The target was the archaeal TATA-box-binding protein.

Target sequence: MVEDDDIEIQNVVASATFNQRLPLDRIAIYLENTEYEPEQFPGLVYRLENPKAAALLFGSGKVVCTGTKSPEQAKEATHKIIDELREADVEIDTKPDVTVQNIVASSQLEGTLNLNRIAFELVGTEYEPEQFPGLVYRLDEPQVVFLLFSSGNLVCTGGRTYEDVKEGIAKLEENLKEIGAL

Starting binder sequence: SQEELKAKMEGIQAFMLKKYNHELREVRKAQAKGDPDRVINIHIKFEALMAEIKSYIRKRYPDHLKSPAVKKALAKADKLVGELGLEAAKAFQ

A model of the two together, with the target as the first chain:
Amino acid sequence: MVEDDDIEIQNVVASATFNQRLPLDRIAIYLENTEYEPEQFPGLVYRLENPKAAALLFGSGKVVCTGTKSPEQAKEATHKIIDELREADVEIDTKPDVTVQNIVASSQLEGTLNLNRIAFELVGTEYEPEQFPGLVYRLDEPQVVFLLFSSGNLVCTGGRTYEDVKEGIAKLEENLKEIGAL
Amino acid sequence: SQEELKAKMEGIQAFMLKKYNHELREVRKAQAKGDPDRVINIHIKFEALMAEIKSYIRKRYPDHLKSPAVKKALAKADKLVGELGLEAAKAFQ
Repeated sequence: MVEDDDIEIQNVVASATFNQRLPLDRIAIYLENTEYEPEQFPGLVYRLENPKAAALLFGSGKVVCTGTKSPEQAKEATHKIIDELREADVEIDTKPDVTVQNIVASSQLEGTLNLNRIAFELVGTEYEPEQFPGLVYRLDEPQVVFLLFSSGNLVCTGGRTYEDVKEGIAKLEENLKEIGAL
Repeated sequence: SQEELKAKMEGIQAFMLKKYNHELREVRKAQAKGDPDRVINIHIKFEALMAEIKSYIRKRYPDHLKSPAVKKALAKADKLVGELGLEAAKAFQ
């Protein structure tokens, strides 16, 4: 059985939407540690150190923060970016809410996996071992995607809460045991 | 052998491209529905998959990291993440 302390969060992505356009040219002038090359990519990249994170800022008002290791850090980093933008002399007056959009986690099942049986028995699998030894398994409820290796190593992506990750792994273990793959 | 390594890396690249094409269709569907949060979710799922493939390559072929075949496969993962990101960014223009 995979327990809470056996799950490692690898990356948490959060976002916020300002109810206004963001003046990316002015932001690039005001803030240090920015990269803004709109001919190559329409977003402005801003790097934060505490917590360590990277933010993408778009003219539409969307802010995407990635690279943190917990939902708490993701919200903290995003709020710091919002506060810095509001304190900048760039005419930003709103304070949007922050929402976690994706949690990438890894874990280890107890025992090896029969990936051929998984691919044969479960719906929503993609497994082409001559090309890549991992099996992709898409679960609809909770809505997460697993990458499974015969060693029992797994990566879980697409969850928006820690509960999505926990419930997804529990459902995965149940489904694998039911078909005799675990 | 170098020929076997090249064939293995080409197979991995084909797998990456297949996954890229799937997620590109999903990004476009989410954009058509006006669901930018779904677009973010899809992009990050794809990025995580590419990161795991790169990790697999480095762990499985540690003595070949300088080979052109391995460098090409690692670079392909990064290129596909970037290309999906450009498509996803259209939702935020």

Every structure and every effect on binding described here was computed rather than measured.

The first candidate changed binder Tyr56 to Glu, which in this model appeared to leave the binder no better or worse at binding the target. On helix 2, the tyrosine had rested against target Phe132 and Pro133, whereas the glutamate lay against Phe132 and Phe149. Binder Arg60 now reached target Pro133, and binder Ile12 formed a backbone hydrogen bond with target Gln131, which may have offset the loss of the ring. The starting design remained the parent.

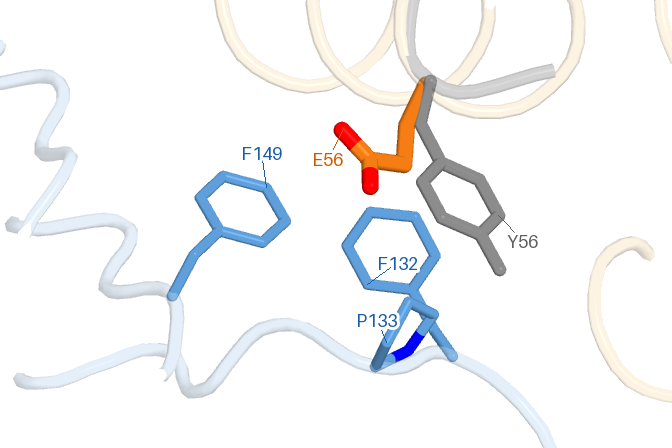
Binder Tyr56 to Glu beside target Phe132, Pro133 and Phe149, with the old side chain gray, the new one orange and the target residues blue. Throughout, dashed lines are the polar contacts of just the one model drawn; the text follows the consensus of the predictions, so the two can differ.

Once Phe15 to Val and Leu49 to Phe were introduced together, the design became a weaker predicted binder. In the parent, Phe15 on helix 1 met target Gln131 and Phe132, and Leu49 on helix 2 met target Leu147. Shrinking one side chain while enlarging the other may have spoiled the fit, but the candidate could not be placed reliably, and neither swap was tested alone.

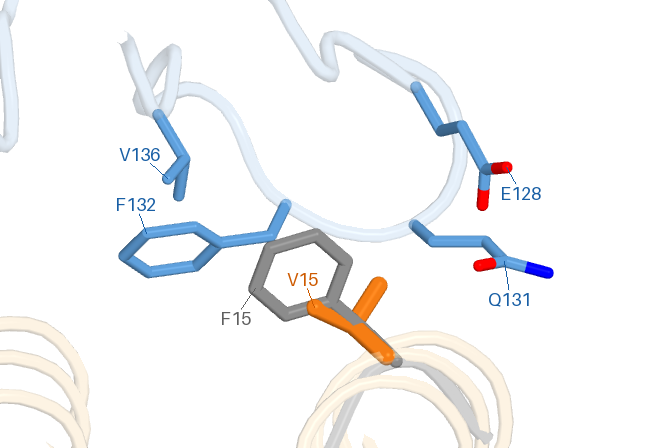
Binder Phe15 to Val, overlaid on the parent's pose, near target Glu128, Gln131, Phe132 and Val136.

The variant combining Ile40 to Asn with Ile53 to Met was impaired in predicted binding. Both positions lie on helix 2, where Ile40 had contacted target Val64 and Gln101, and Ile53 target Phe132. No dependable structure emerged, although a polar amide would plausibly suit the target valine less well than a hydrocarbon did.

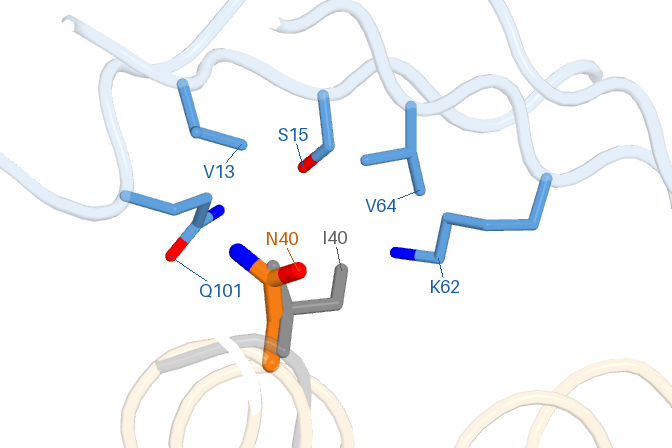
Binder Ile40 to Asn, overlaid on the parent's pose, near target Lys62, Val64 and Gln101.

After the swap of binder Ile53 to Phe, computed binding remained comparable. The ring lay against target Phe132, as the isoleucine had. Elsewhere, the backbone of binder Ile12 gained a hydrogen bond to target Gln131, while binder Ile40 lost touch with target Gln101. The larger hydrophobic residue seemed tolerated without advantage and was not kept.

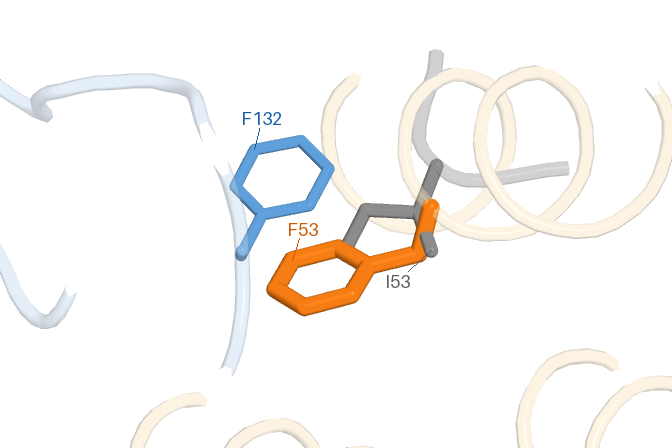
Binder Ile53 to Phe beside target Phe132.

Per the model, changing binder Ile12 to Ser probably impaired recognition of the target. This helix 1 residue had only grazed target Gln131, and the candidate's placement was uncertain, so the contacts did not explain the loss. The isoleucine may instead have supported the binder's own fold.

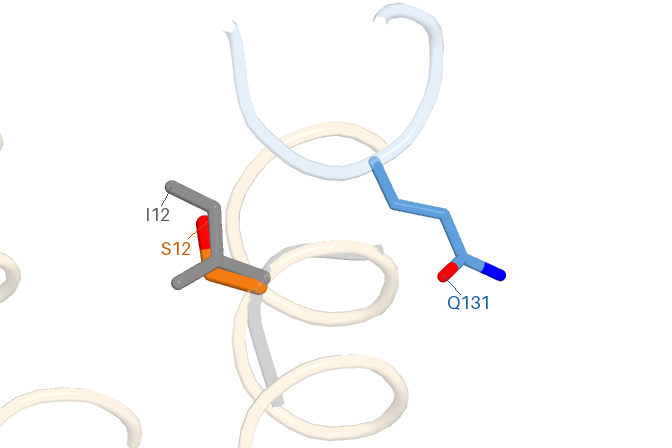
Binder Ile12 to Ser, overlaid on the parent's pose, near target Gln131.

In this model, Ile40 to Ser appeared to leave the binder worse at binding the target. Serine is short and polar, and it probably could not replace the isoleucine's contact with target Val64 and Gln101. The modelled complex was too uncertain to confirm this.

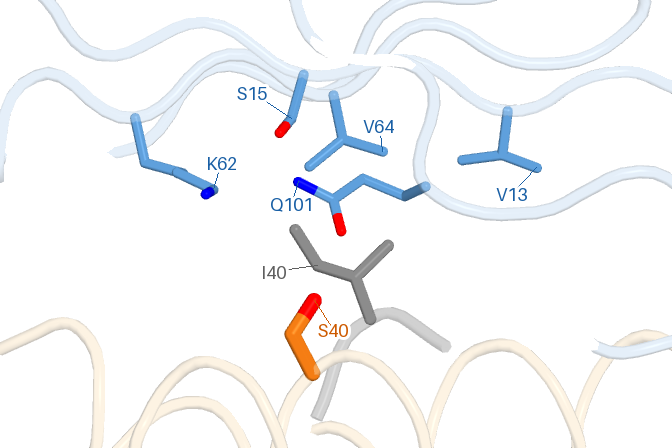
Binder Ile40 to Ser among target Val13, Ser15, Lys62, Val64 and Gln101.

With Ala89 changed to Leu on helix 3, the binder was predicted to hold the target more weakly. The alanine's methyl group had fitted against target Phe41 and Pro42. No trustworthy arrangement was found for the leucine, but the result suggested a snug site with little room for a larger side chain.

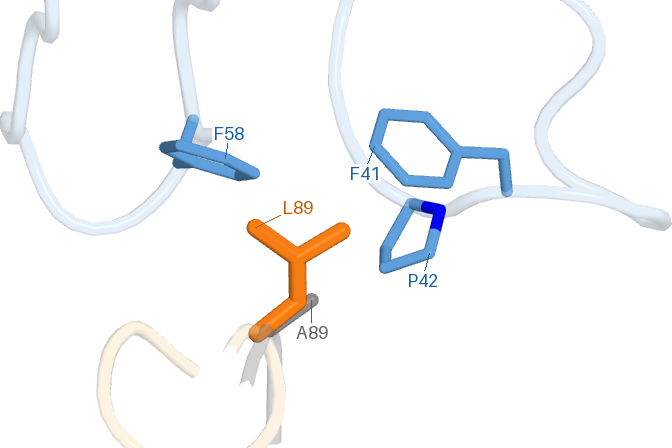
Binder Ala89 to Leu beside target Phe41, Pro42 and Phe58.

The candidate carrying Gly85 to Phe and Phe92 to Asn, both on helix 3, was severely impaired in modelled binding. Gly85 had only brushed target Phe41, while Phe92 had lain against target Phe58 and Lys62, with its backbone hydrogen-bonded to target Ser60. Crowding at the first position or loss of the ring at the second could have been responsible, and no reliable structure was available to distinguish them.

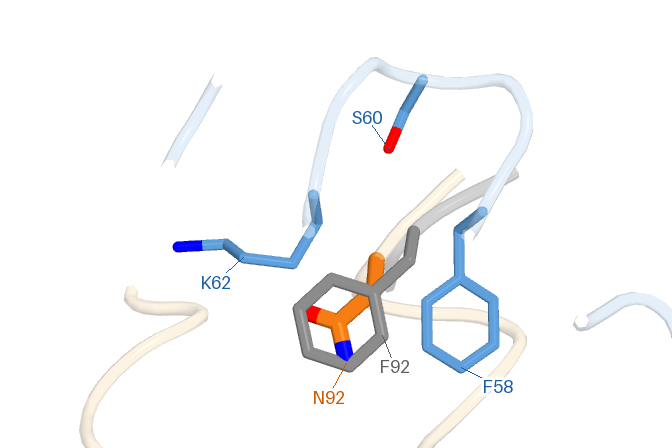
Binder Phe92 to Asn, overlaid on the parent's pose, near target Phe58, Ser60 and Lys62.

After binder Ile40 to Asn was made on its own, predicted binding deteriorated. This swap was therefore harmful without the accompanying methionine at position 53. Although its geometry was again unresolved, the asparagine and serine results together implied that the patch around target Val64 prefers a substantial nonpolar partner.

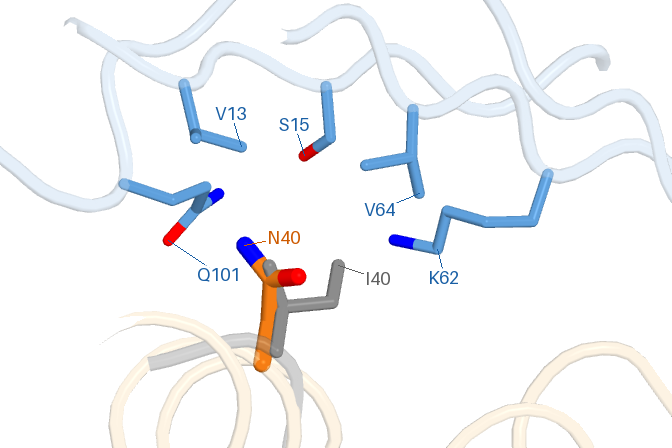
Binder Ile40 to Asn, overlaid on the parent's pose, among target Val13, Ser15, Lys62, Val64 and Gln101.

According to the model, Gly11 to His together with Glu23 to Tyr, both on binder helix 1, probably impaired recognition. Gly11 had made only glancing contact with target Gln131, but Glu23 had formed a salt bridge with target Arg138. A neutral tyrosine cannot supply that charge pairing, which offered one explanation, though the complex was poorly defined and the histidine may also have contributed.

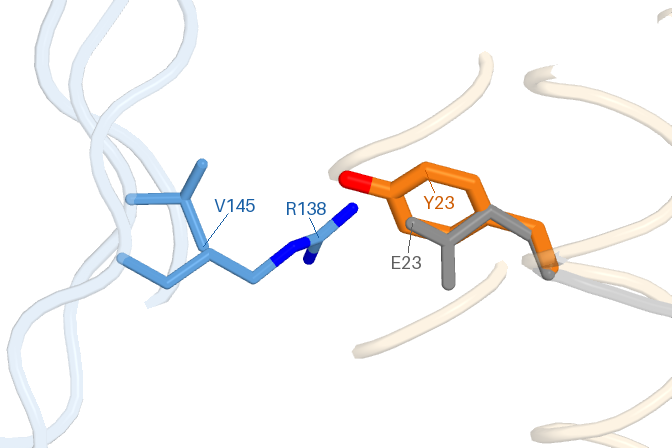
Binder Glu23 to Tyr, overlaid on the parent's pose, near target Arg138 and Val145.

In this model, Asp37 to Tyr on helix 2 appeared to make the binder worse at engaging the target. The aspartate had formed a salt bridge with target Lys62 and had both touched and hydrogen-bonded to target Gln101. With no credible placement for the candidate, either the lost charge or the added bulk could have accounted for the decline.

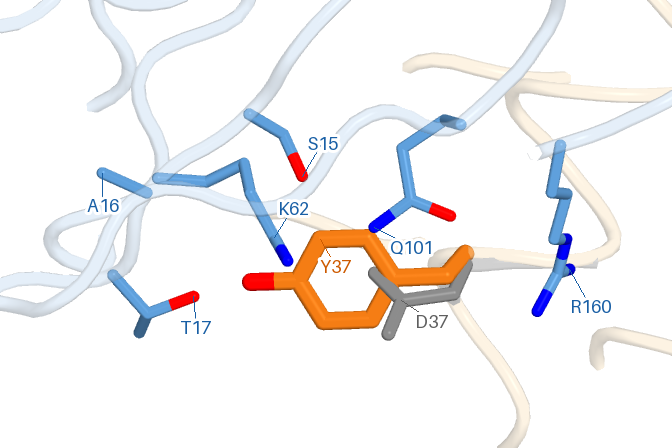
Binder Asp37 to Tyr, overlaid on the parent's pose, near target Ser15, Lys62, Gln101 and Arg160.

Once Asp37 to Gln was introduced, the design was expected to be a weaker binder. Its contacts could not be established, but glutamine is smaller than tyrosine and can still form hydrogen bonds. Since both replacements were neutral, the likeliest shared cause was the loss of a negative charge opposite target Lys62.

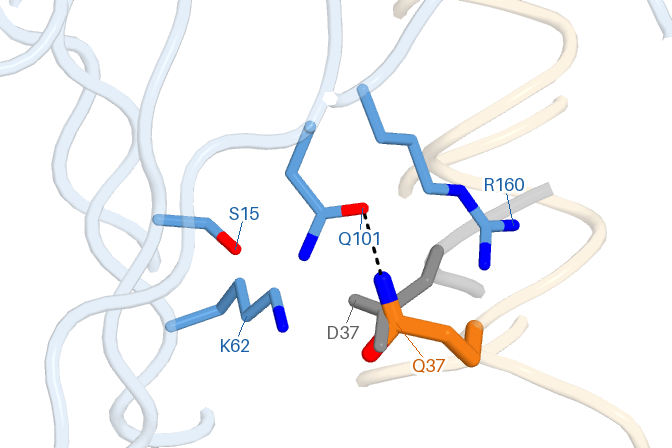
Binder Asp37 to Gln among target Ser15, Lys62, Gln101 and Arg160.

For the variant pairing Leu49 to Met with Phe92 to Glu, computed binding was impaired. The original residues had contacted target Leu147 and target Phe58 and Lys62, respectively, and the new ones could not be located with confidence. A glutamate might in principle pair with the lysine, but it would be a poor neighbour for the target's aromatic ring. The methionine's share of the effect remained unknown.

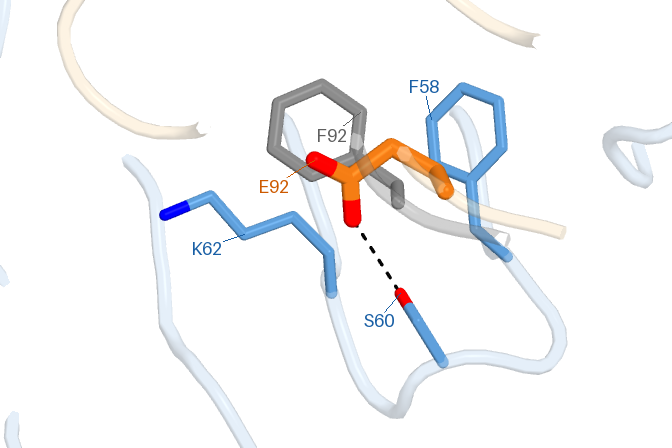
Binder Phe92 to Glu beside target Phe58, Ser60 and Lys62.

After Lys45 to Thr on binder helix 2, predicted binding improved greatly. The lysine had lain along target Val145, Thr157 and Gly158, with its positive charge close to that of target Arg138. Threonine kept the contacts with Val145 and Thr157 and added a hydrogen bond to target Asn102, so relief of repulsion and a better polar fit probably both helped. Binder Lys18, Lys19 and Pro36 also settled against target Glu126, Val136 and Lys62, respectively. This candidate replaced the starting design as the parent.

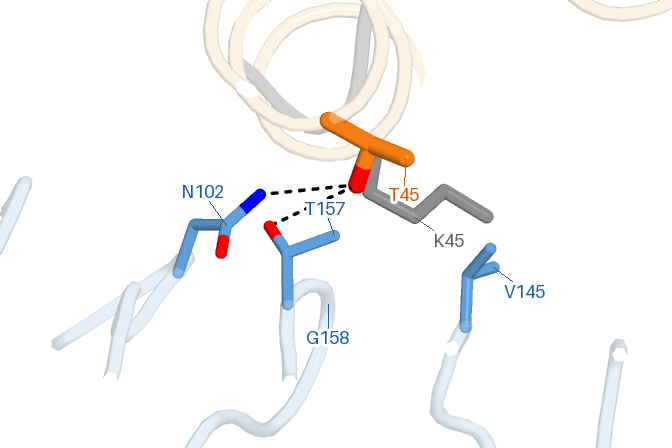
Binder Lys45 to Thr among target Asn102, Val145, Thr157 and Gly158.

Per the model, Arg38 to Gln on binder helix 2 probably left recognition of the target intact. The arginine had only skimmed target Gln143 and Arg160, whereas the glutamine hydrogen-bonded to Arg160. Such a bond may gain little when it must compete with water, and the swap was not carried forward.

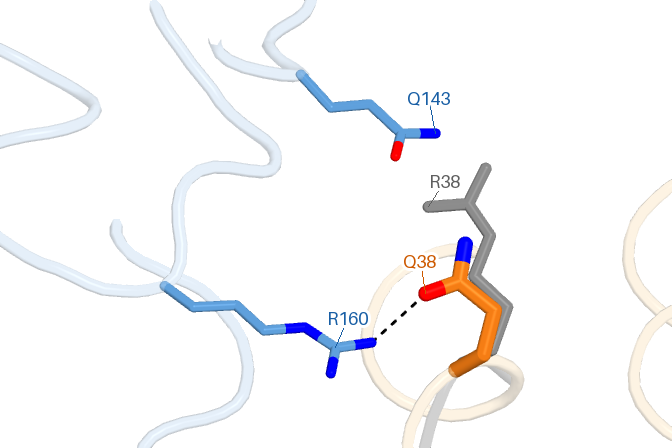
Binder Arg38 to Gln beside target Gln143 and Arg160.

In this model, Lys19 to Leu on helix 1 combined with Pro36 to Gln on helix 2 appeared to leave the binder better at binding the target. Leucine gave up the lysine's salt bridge with target Glu126 but stayed against both Glu126 and Val136, while binder Lys18 lost its contact with that glutamate. Gln36 touched target Lys62, as the proline had. A nonpolar side chain may have suited Val136 better, or replacing the proline may have eased the local backbone, but neither effect was isolated. Both swaps passed into the new parent.

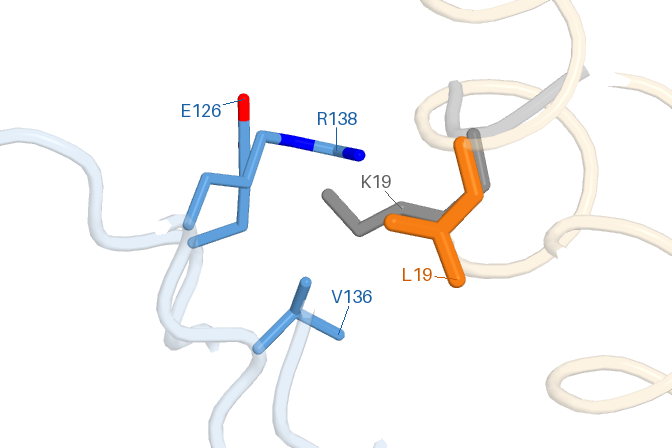
Binder Lys19 to Leu beside target Glu126, Val136 and Arg138.

Once Phe92 to Arg was introduced, the design became a far weaker predicted binder. Arginine still lay against target Phe58 and Lys62, and the backbone bonding to target Ser60 persisted. Binder Ala89 gained contact with Phe58, but binder Gln36 and Ile40 both lost contact with Lys62. A positive charge beside that lysine may have added a penalty. However, candidates with neutral and acidic polar residues here had also fared worse, albeit alongside other swaps, which pointed to loss of the hydrophobic ring as the common factor. The parent was retained.

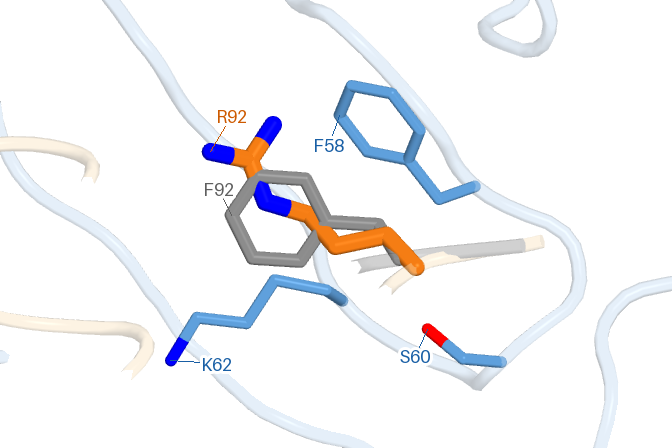
Binder Phe92 to Arg beside target Phe58, Ser60 and Lys62.

Following the swap of Glu52 to Gly on binder helix 2, modelled binding improved greatly. The glutamate had pressed against target Leu147 and Val155, whereas glycine made only faint contact with target Leu147 and Phe149. Burying a carboxylate against nonpolar residues is costly, so its removal probably helped and may have let the helices sit closer. Consistent with this, binder Leu49 gained contact with target Val136 and Val145, and binder Ile12 with target Phe132. The swap was kept.

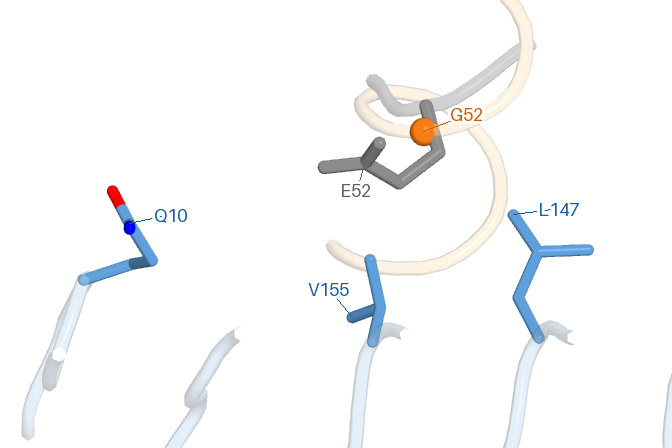
Binder Glu52 to Gly near target Gln10, Leu147 and Val155.

The best design overall thus carried Lys19 to Leu, Pro36 to Gln, Lys45 to Thr and Glu52 to Gly. It was predicted to bind far better than the start, with a confidently modelled interface.

Final binder sequence: SQEELKAKMEGIQAFMLKLYNHELREVRKAQAKGDQDRVINIHITFEALMAGIKSYIRKRYPDHLKSPAVKKALAKADKLVGELGLEAAKAFQ

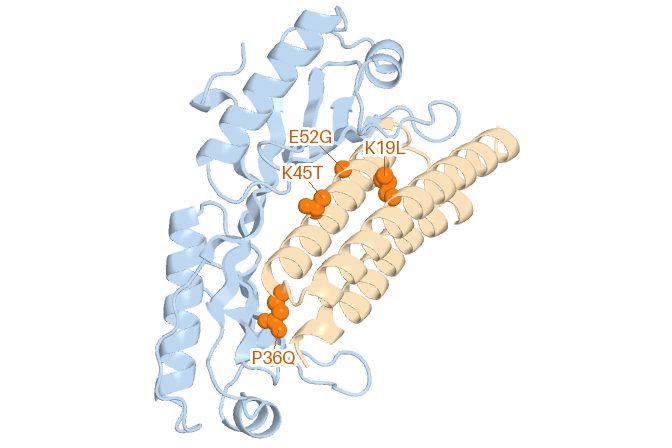
The final complex, with the target pale blue, the binder pale orange and the side chains that differ from the start as orange spheres.

Taken together, the predictions favored a binder whose helix 2 met the target's strands with mostly uncharged side chains. They preferred a sizeable hydrophobic residue at binder position 40 against target Val64, a compact hydrogen-bonding threonine at 45 beside target Asn102, and glycine over glutamate at 52 near target Leu147. Negative charge was favored where it had a partner, at binder Asp37 opposite target Lys62 and, less certainly, at binder Glu23 opposite target Arg138. On helix 3, the preference was for a small residue at 89 and an aromatic ring at 92, facing target Phe41 and Phe58, respectively. Hydrophobic residues at 12, 15 and 19 appeared to suit helix 1, although the evidence for the latter two came from paired swaps, while binder positions 38, 53 and 56 tolerated the single changes tried. The predictions argued against placing positive charge at position 45 near target Arg138, burying an acid against target Leu147 and Val155, adding bulk at position 89, or making positions 40 and 92 polar.